# Fitting a nanobody to a greasy, charged surface

An oily side chain gains from being buried, while a charged one pays for leaving water unless it finds a partner. This site, on a DUF559 domain-containing protein from *Lacibacter luteus*, asks a binder to handle both, since hydrophobic helix faces lie beside clusters of acids and arginines.

The target sequence is: MFEGANPIVFELAKELRRNMTVAEQKLWSHLKQGIGGFKFRRQHPLKNYIADFYCHKLKFVIEADGGIHNKPEVKEYDAIREQNLNEWGYEVVRFTNEQIFKDEEKVIRRIADIIDELKNKR

The starting nanobody is: EVKLVESGGGLVQPGGSLRLSCAASGSLSSFSSIGWYRQTPGKQRDLVADITSSGSPEYGDSVKGRFTISRDNTKNTVYLQMNSLKPEDTAVYYCYGLRGRRLLYWGQGTQVTVSS

A model of the two together, with the target as the first chain:
């Protein structure tokens, strides 16, 4: 799982799981029992990255983006990270905190649609 | 781009002291956790110390009581005071940081050598 991975990532992920944001809590309330029979984990290490939510069977990553992700240097970080995750076979979708709070049903429908697409690519 | 830059490494005799610095090029207040790990050739990386945004420190068992981590948000710097150094503390010391919820930053490391 972590050939060459820094074990610090696991310790950081554990702390993040103890102190979820409100947006993360809202998403988790839908994901913790699974969607379409697919289970998710929260704050899960992927090599030297941490995924907010992760479904192993589908290699599917869901992310809740707060305002820090509007900063130009963070957008560059996120672009490189997403490119690397895609190259490693992961599908990544990102929602802003505003979308999660304001359009929760739309966010969940989008997640379910992506799950259907990914399970049919087998 | 936010960077973490270490300094303060060097050669020291057993029983000596060193102070490492990790300077963040962005605001340190946005880091929810920042700290140090070390790498000895051929061995696994181990946690040395880290400190949360609230100032709560944690230490690895092998350094507890000898090392002290602190942060100075006005200087955007985290310090590692290393006392009573032993040959076993010889390693490359890396700064790391978690900014926000998933932004991970890694320093390039500074060599600490404890030898007579």
């Amino acid at each position: 799982m972590f050939e060459g991975a820094n074990p610090i990532v696991f310790e950081l992920a554990k702390e993040l799981r103890r102190n979820m944001t409100v947006a993360e809590q809202k998403l988790w309330s839908h994901l913790k029992q699974g969607i379409g029979g697919f289970k998710f984990r929260r704050q899960h290490p992927l090599k030297n990255y941490i995924a907010d939510f992760y479904c192993h069977k589908l290699k599917f990553v869901i992310e809740a983006d707060g305002g820090i992700h509007n900063k130009p240097e963070v957008k560059e970080y996120d672009a490189i990270r997403e490119q690397n995750l895609n190259e490693w076979g992961y599908e990544v979708v990102r929602f802003t905190n505003e979308q999660i709070f304001k359009d929760e049903e739309k966010v969940i429908r989008r997640i379910a649609d992506i799950i259907d697409e990914l399970k049919n690519k087998r | 781009e936010v960077k973490l830059v270490e300094s303060g490494g060097g050669l020291v005799q057993p029983g000596g002291s060193l102070r490492l610095s990790c300077a963040a090029s962005g605001s340190l207040s946005s880091f929810s956790s920042i700290g140090w790990y070390r790498q000895t050739p051929g061995k696994q990386r181990d946690l040395v110390a880290d400190i949360t945004s609230s100032g709560s420190p944690e230490y690895g068992d092998s350094v507890k009581g000898r090392f002290t981590i602190s942060r100075d948000n006005t200087k955007n710097t985290v310090y590692l005071q290393m006392n009573s150094l032993k040959p076993e503390d010889t390693a490359v010391y890396y700064c790391y940081g978690l900014r926000g919820r998933r932004l991970l930053y890694w320093g390039q490391g500074t060599q600490v050598t404890v030898s007579s």

All structures and outcomes here are a model's predictions, plausible but untested. Residues are numbered sequentially along each chain, without an antibody numbering scheme. Each design edits the incumbent, the best binder so far.

## 1. L104R and Y105F

In the binder's CDR3 loop, Leu104 rests against target Val9 and Ile50, and Tyr105 against target Tyr77. What do L104R and Y105F do to binding?

Predicted binding suffers badly, and the starting design stays. No reliable pose emerges. Pushing a charge into a hydrophobic patch is the likelier culprit, though the edits are not tested separately.

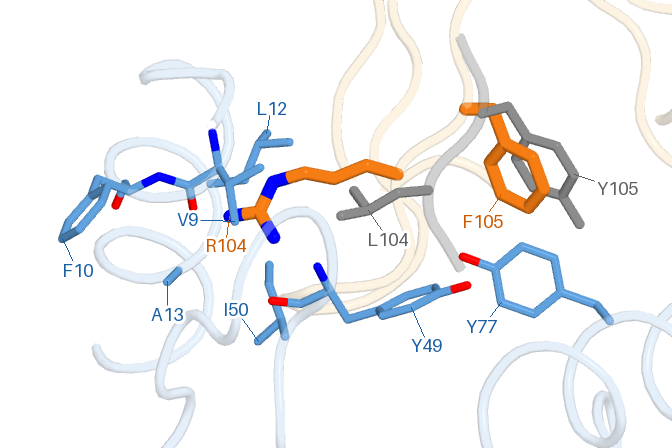
L104R and Y105F overlaid on the earlier pose near target Val9, Ile50 and Tyr77, with old side chains gray, new ones orange and target residues blue. These views use one predicted model apiece and draw its polar contacts as dashes; some don't hold up in repeat predictions, and the text doesn't count them.

## 2. S33I and L103E

Ser33, in CDR1, grazes target Leu12, while Leu103 lies against target Ile68, Val74 and Tyr77. Is it true that S33I and L103E change little?

No: predicted binding improves, making this the incumbent. The binder shifts, with Glu103 against target Tyr49 and Ile33 brushing target Leu12, Glu15 and Leu16. Framework Arg45 gains a hydrogen bond to target Asn6, so the benefit may come from the overall repositioning.

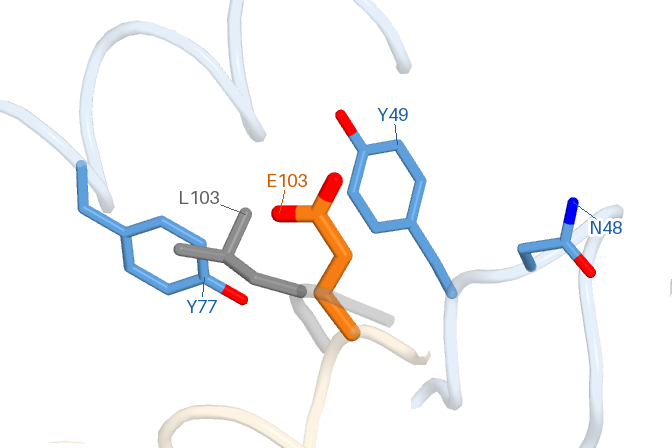
L103E near target Asn48, Tyr49 and Tyr77, with the old binder overlaid on the new pose.

## 3. S30L, E58K, R99Y and L104V

Ser30 has no steady partner, and CDR2's Glu58 pairs with target Arg18 but crowds target Glu15. Arg99 leans on target Tyr77, and Leu104 on the helix around target Val9. Do S30L, E58K, R99Y and L104V make a better or worse binder?

A better one, by prediction, and all four carry forward. Leu30 reaches target Ile68, Glu73 and Val74, and Lys58 forms a salt bridge with target Glu15. Tyr99 keeps the Tyr77 contact, while Val104 fits against target Val9, Leu12 and Ile50. New packing and relieved repulsion plausibly both help.

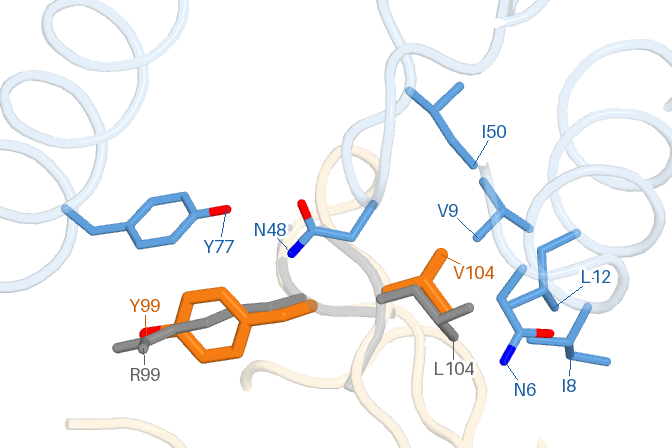
L104V and R99Y beside target Val9, Leu12, Ile50 and Tyr77.

## 4. Y99D and R101L

Tyr99 sits against target Tyr77. Arg101 lies along target Leu16, hydrogen-bonds to the Asn19 backbone and pairs with Glu24. How do Y99D and R101L affect affinity?

Predicted affinity falls, so the incumbent stays. Asp99 hardly reaches Tyr77, and Leu101 moves to target His69, Val74 and Tyr77. Binder Arg102 takes over Leu16 and Glu24, a rearrangement that apparently fails to cover the losses.

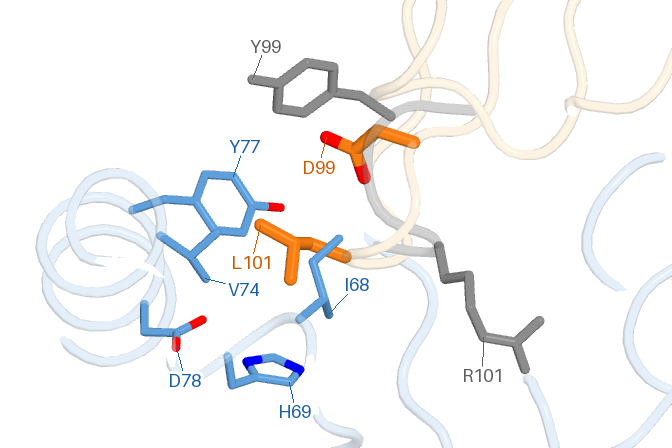
R101L and Y99D near target His69, Val74 and Tyr77, with the old binder overlaid on the new pose.

## 5. L30I, L98R, Y99F and R102Q

Leu30 touches the patch around target Ile68, Leu98 touches target Leu16, and Tyr99 target Tyr77. Arg102 pairs with target Asp52, Glu63 and Asp65, close to target Arg81 and Arg94. What follows from L30I, L98R, Y99F and R102Q?

Modelled binding suffers heavily, and the edits are dropped. Phe99 keeps Tyr77, Arg98 pairs with target Glu15, and Gln102 hydrogen-bonds to target Gln43 and Asp52. But the pose shifts and Ile30 leaves its patch, so lost packing may outweigh the polar gains.

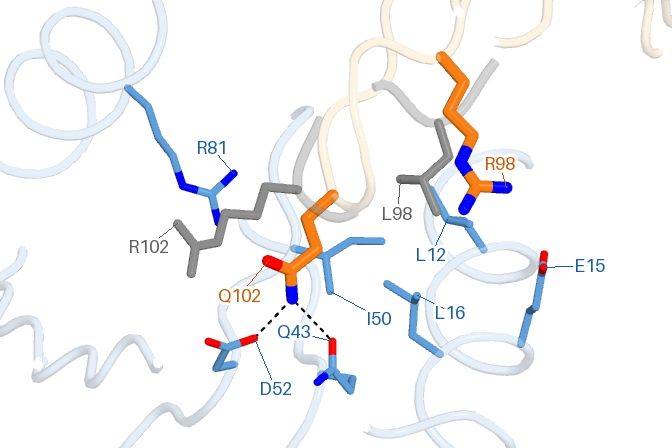
R102Q and L98R among target Leu12, Glu15, Gln43 and Asp52.

## 6. I33M, K58Y, Y96W and R102D

Ile33 and Tyr96 share target Leu12, Lys58 pairs with target Glu15, and Arg102 faces the target's acid cluster. Do I33M, K58Y, Y96W and R102D leave binding much as it is?

No: predicted binding deteriorates sharply, with no trustworthy pose, and the incumbent holds. Aspartate among acids probably invites repulsion, while tyrosine cannot replace Lys58's salt bridge.

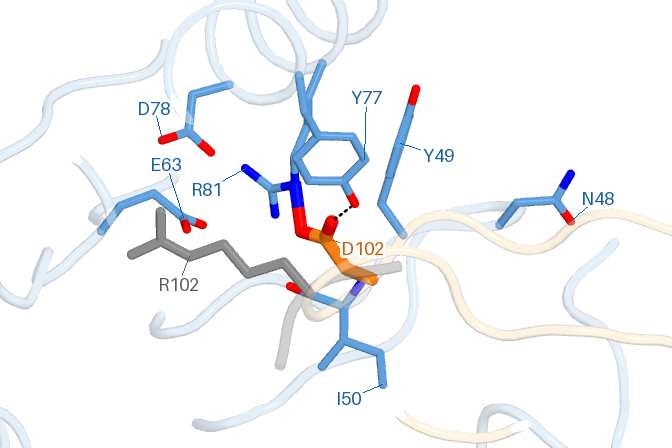
R102D with target Ile50, Glu63, Asp78 and Arg81.

## 7. Y96F, R101L, E103K and Y105W

Tyr96 covers target Ile8 and Leu12, and Arg101 pairs with target Glu24. Glu103 touches target Tyr49 and hydrogen-bonds to Tyr77, which binder Tyr105 skims. Is the binder better or worse with Y96F, R101L, E103K and Y105W?

Much worse in the model, so nothing is kept. Phe96 preserves its packing and Trp105 meets Tyr77, but Leu101 makes only glancing contacts and Lys103 retains just Tyr49. The missing polar bonds are a likely cost.

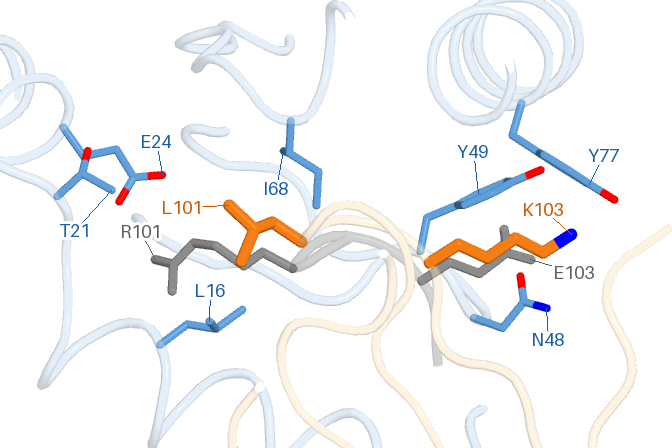
R101L and E103K near target Leu16, Glu24, Tyr49 and Tyr77.

## 8. S32N, I34V, E103F and V104L

CDR1's Ser32 and Ile34 have no lasting target contacts. Glu103 meets target Tyr49 and Tyr77, and Val104 meets target Val9, Leu12 and Ile50. Where do S32N, I34V, E103F and V104L take affinity?

Computed affinity decreases, and the incumbent remains. Asn32 and Val34 stay off the target. Phe103 extends to target Asp78 and Arg81 but loses the Tyr77 hydrogen bond, while Leu104 slips off Leu12 and Ile50. Extra bulk seems to fit less well here.

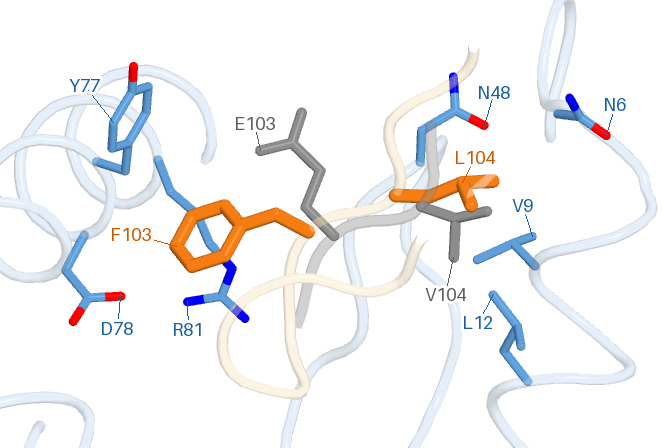
V104L and E103F near target Val9, Leu12, Tyr77 and Arg81.

## 9. Y96F, R101Y, R102I and Y105R

Tyr96 rests on target Ile8 and Leu12, Arg101 and Arg102 engage target acids, and Tyr105 grazes target Tyr77. What is the effect of Y96F, R101Y, R102I and Y105R?

It is strongly unfavourable to predicted binding, and the design is set aside. The model cannot place the binder with confidence, perhaps because removing both arginines leaves the acids without partners.

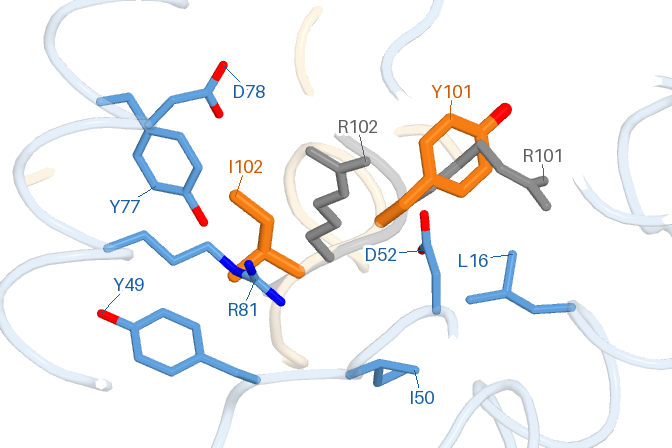
R102I and R101Y overlaid on the earlier pose near target Leu16, Ile50 and Asp52.

## 10. Y99L and R102G

Tyr99 leans on target Tyr77. Besides its salt bridges, Arg102 bonds backbone to backbone with target Ile50. Are Y99L and R102G close to neutral?

No: modelled binding deteriorates greatly, and the incumbent stays. Leu99 still meets Tyr77, but the pose moves and Gly102 only brushes target Asn48 and Tyr49. Glycine loses the side-chain contacts, and its flexibility may explain why the backbone pairing goes too.

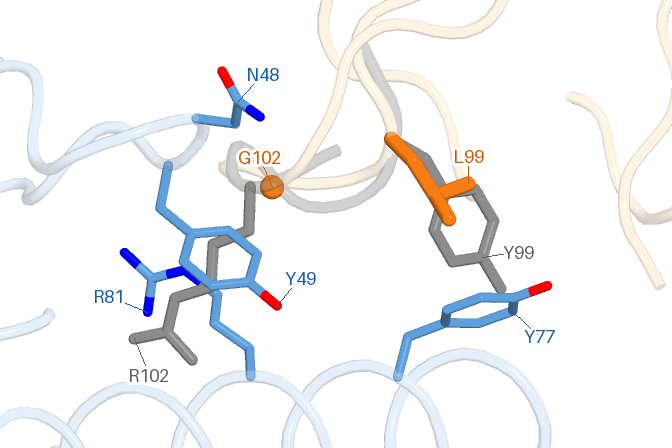
R102G and Y99L near target Asn48, Tyr49 and Tyr77, with the old binder overlaid on the new pose.

## 11. Y96L, R101K and E103D

Tyr96 covers target Ile8 and Leu12, Arg101 bonds to target Asn19 and Glu24, and Glu103 to target Tyr77. Do Y96L, R101K and E103D give a better or worse binder?

A far worse one is predicted, and it is discarded. Leu96 keeps both contacts and Asp103 pairs with target Arg81, but Lys101 loses both polar partners. Preserving charge apparently does not preserve arginine's reach and hydrogen-bonding geometry.

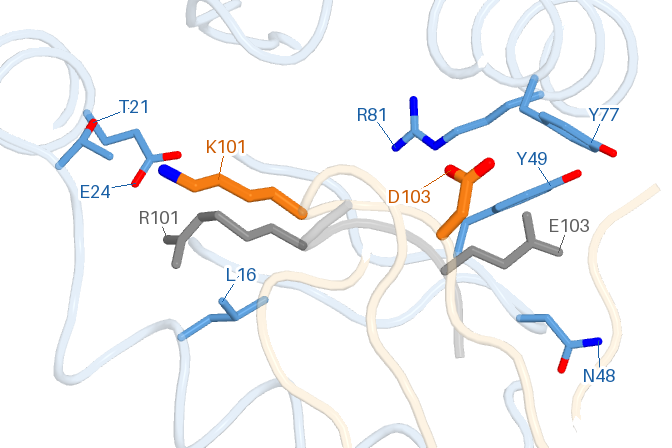
R101K and E103D near target Leu16, Glu24, Tyr49 and Arg81.

## 12. I33W, K58H and Y96L

Ile33 touches target Leu12 and Glu15, Lys58 pairs with that Glu15, and Tyr96 spans target Ile8 and Leu12. How does affinity respond to I33W, K58H and Y96L?

Predicted affinity drops steeply, leaving the incumbent in place. Trp33 keeps only Leu12, Leu96 only Ile8, and His58 has no stable partner. Framework contacts with target Asn6 and Glu11 also vanish, suggesting a looser hold on this helix.

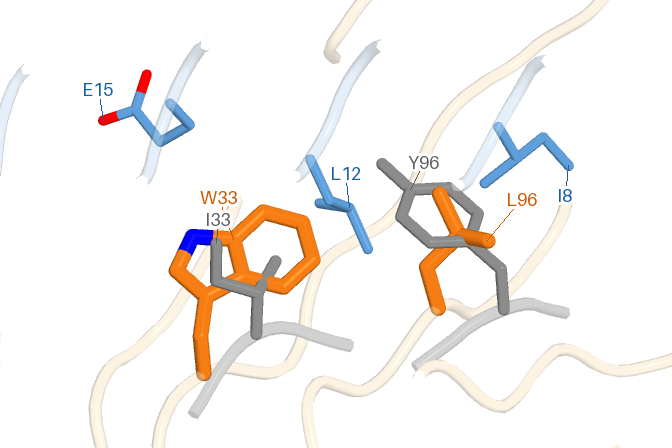
Y96L and I33W beside target Ile8, Leu12 and Glu15.

## 13. S32N, I34V and R102N

Ser32 and Ile34 lack steady contacts. Arg102 pairs with target Asp52, Glu63 and Asp65, alongside the like charges of target Arg81 and Arg94. What do S32N, I34V and R102N do to binding?

Predicted binding improves, and this becomes the incumbent. Asn102 keeps the backbone pairing with target Ile50, hydrogen-bonds to Asp52 and lies against Arg81, which now forms a salt bridge with binder Glu103. A compact, neutral amide may satisfy this pocket without repelling its arginines. Asn32 and Val34 remain off the target but could contribute by shaping CDR1.

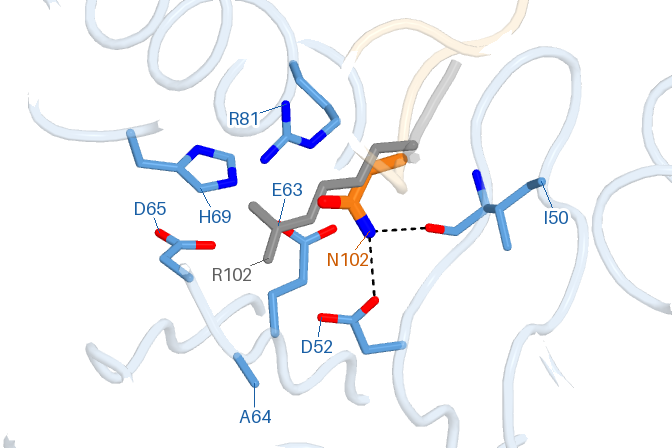
R102N among target Ile50, Asp52, Glu63 and Arg81.

## 14. I33M, G100I, R101I and N102Q

Ile33 touches target Leu12, Gly100 skims target Ile68, Arg101 pairs with target Glu24, and Asn102 bonds to target Ile50 and Asp52. Do I33M, G100I, R101I and N102Q make little difference?

No: computed binding deteriorates severely, and none is retained. Ile100 reaches target Ile68 and Val74, and Gln102 keeps its polar partners. However, Met33 hardly holds Leu12, and Ile101 turns to target Tyr77 and Arg81. Abandoning Glu24 probably contributes.

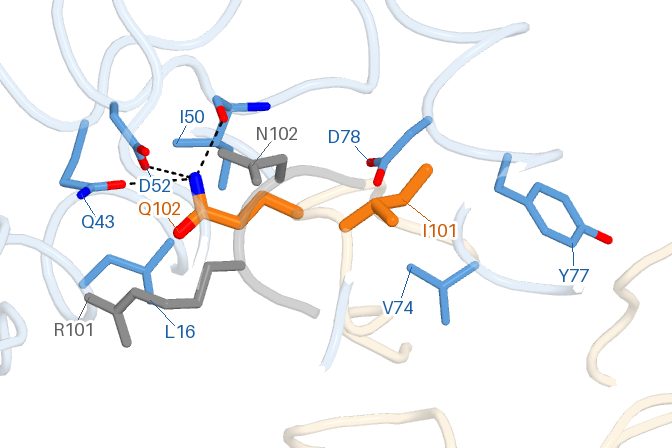
N102Q and R101I near target Gln43, Ile50, Asp52 and Tyr77.

## 15. L98I and R101K

Leu98 and Arg101 both contact target Leu16, with Arg101 also reaching target Asn19, Thr21 and Glu24. Is the binder better or worse for L98I and R101K?

Far worse, the model predicts, so the incumbent stands. Ile98 adds target Leu12, and Lys101 bridges target Glu24 and Asp52 but leaves Leu16, Asn19 and Thr21. The pose shifts, and the binder's N-terminus releases target Tyr77. Salt bridges alone seem insufficient to replace arginine's fit.

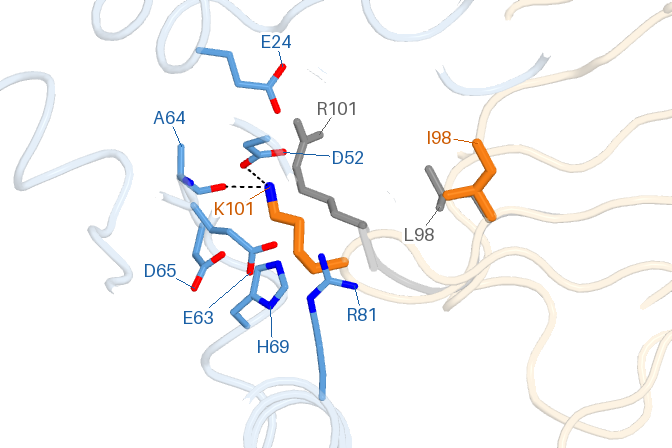
R101K and L98I with target Glu24, Asp52 and Glu63, the old binder overlaid on the new pose.

## 16. L30Y, Y96M, G100L and N102Y

Leu30 and, faintly, Gly100 touch target Ile68. Tyr96 covers target Ile8 and Leu12, while Asn102 bonds to target Ile50 and Asp52. What happens to affinity with L30Y, Y96M, G100L and N102Y?

Predicted affinity decreases, and the edits are dropped. Tyr30 hydrogen-bonds to target Glu73, Leu100 gains packing, and Tyr102 bonds to target Asp52 and Asp65. Met96 loses Ile8 and the binder's N-terminus loses target Tyr77, but the contacts do not clearly explain the decline.

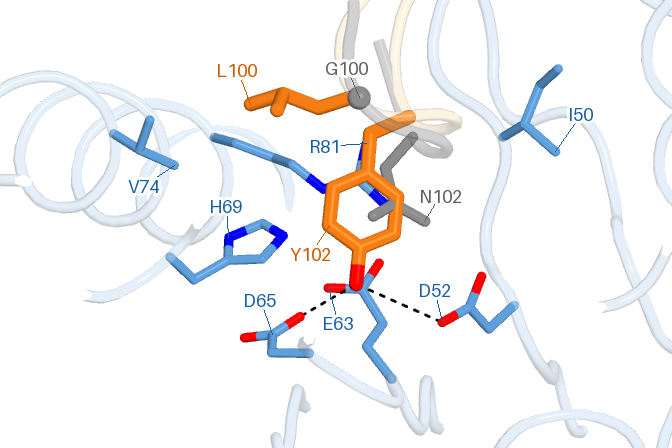
N102Y and G100L near target Asp52, Asp65, Val74 and Arg81.

## 17. Y96R, L98I and R101Y

Tyr96 and Leu98 cover target Ile8, Leu12 and Leu16, and Arg101 pairs with target Glu24. What is the effect of Y96R, L98I and R101Y?

Modelled binding suffers greatly, no dependable pose appears, and the incumbent stays. The edits put a charge against an oily helix face and remove one beside an acid, both plausible causes.

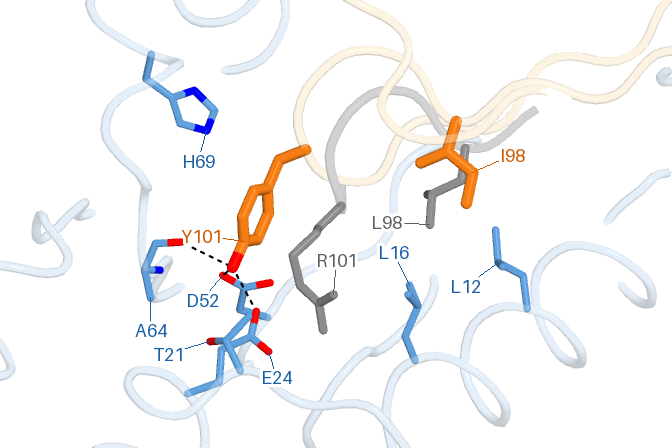
R101Y and L98I near target Leu12, Leu16, Thr21 and Glu24.

## What this target wants

Design 13 is the overall best, with a confidently modelled interface and far better predicted binding than the start. It carries S30L, S32N, S33I, I34V, E58K, R99Y, R102N, L103E and L104V.

Its sequence is: EVKLVESGGGLVQPGGSLRLSCAASGSLSLFNIVGWYRQTPGKQRDLVADITSSGSPKYGDSVKGRFTISRDNTKNTVYLQMNSLKPEDTAVYYCYGLYGRNEVYWGQGTQVTVSS

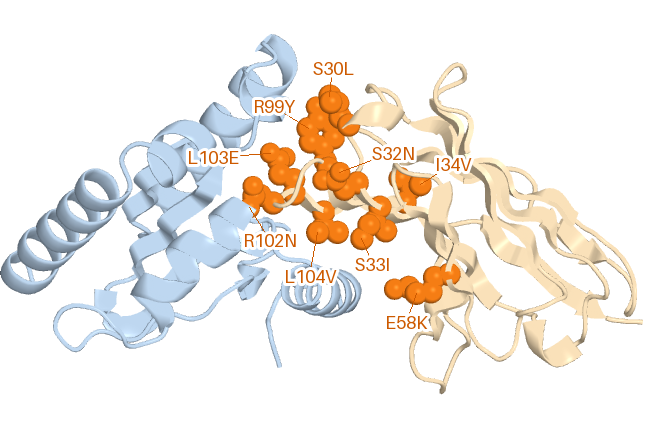
The final complex, with the target pale blue, the binder pale orange and side chains that differ from the start as orange spheres.

The predictions favour hydrophobic cover for the target's Ile8, Val9, Leu12 and Leu16, supplied by binder Ile33, Tyr96, Leu98 and Val104. Framework Tyr37 and Arg45 hydrogen-bond to target Asn6 nearby. On the other flank, binder Leu30 meets target Ile68, and Tyr99 meets target Tyr77.

They also favour precisely placed polar groups: binder Arg101 for target Asn19 and Glu24, Lys58 for target Glu15, and Glu103 for target Arg81. At binder position 102, the best design has a small neutral amide that bonds to target Asp52 while its backbone pairs with target Ile50.

The predictions argue against replacing binder Arg101, even with lysine, or Tyr96, since every design that does so fares worse. They also discourage charges on the oily helix face, an acid or glycine at binder position 102, and bulk added merely for more contact. Because edits always arrive in groups, each single-position preference remains an inference.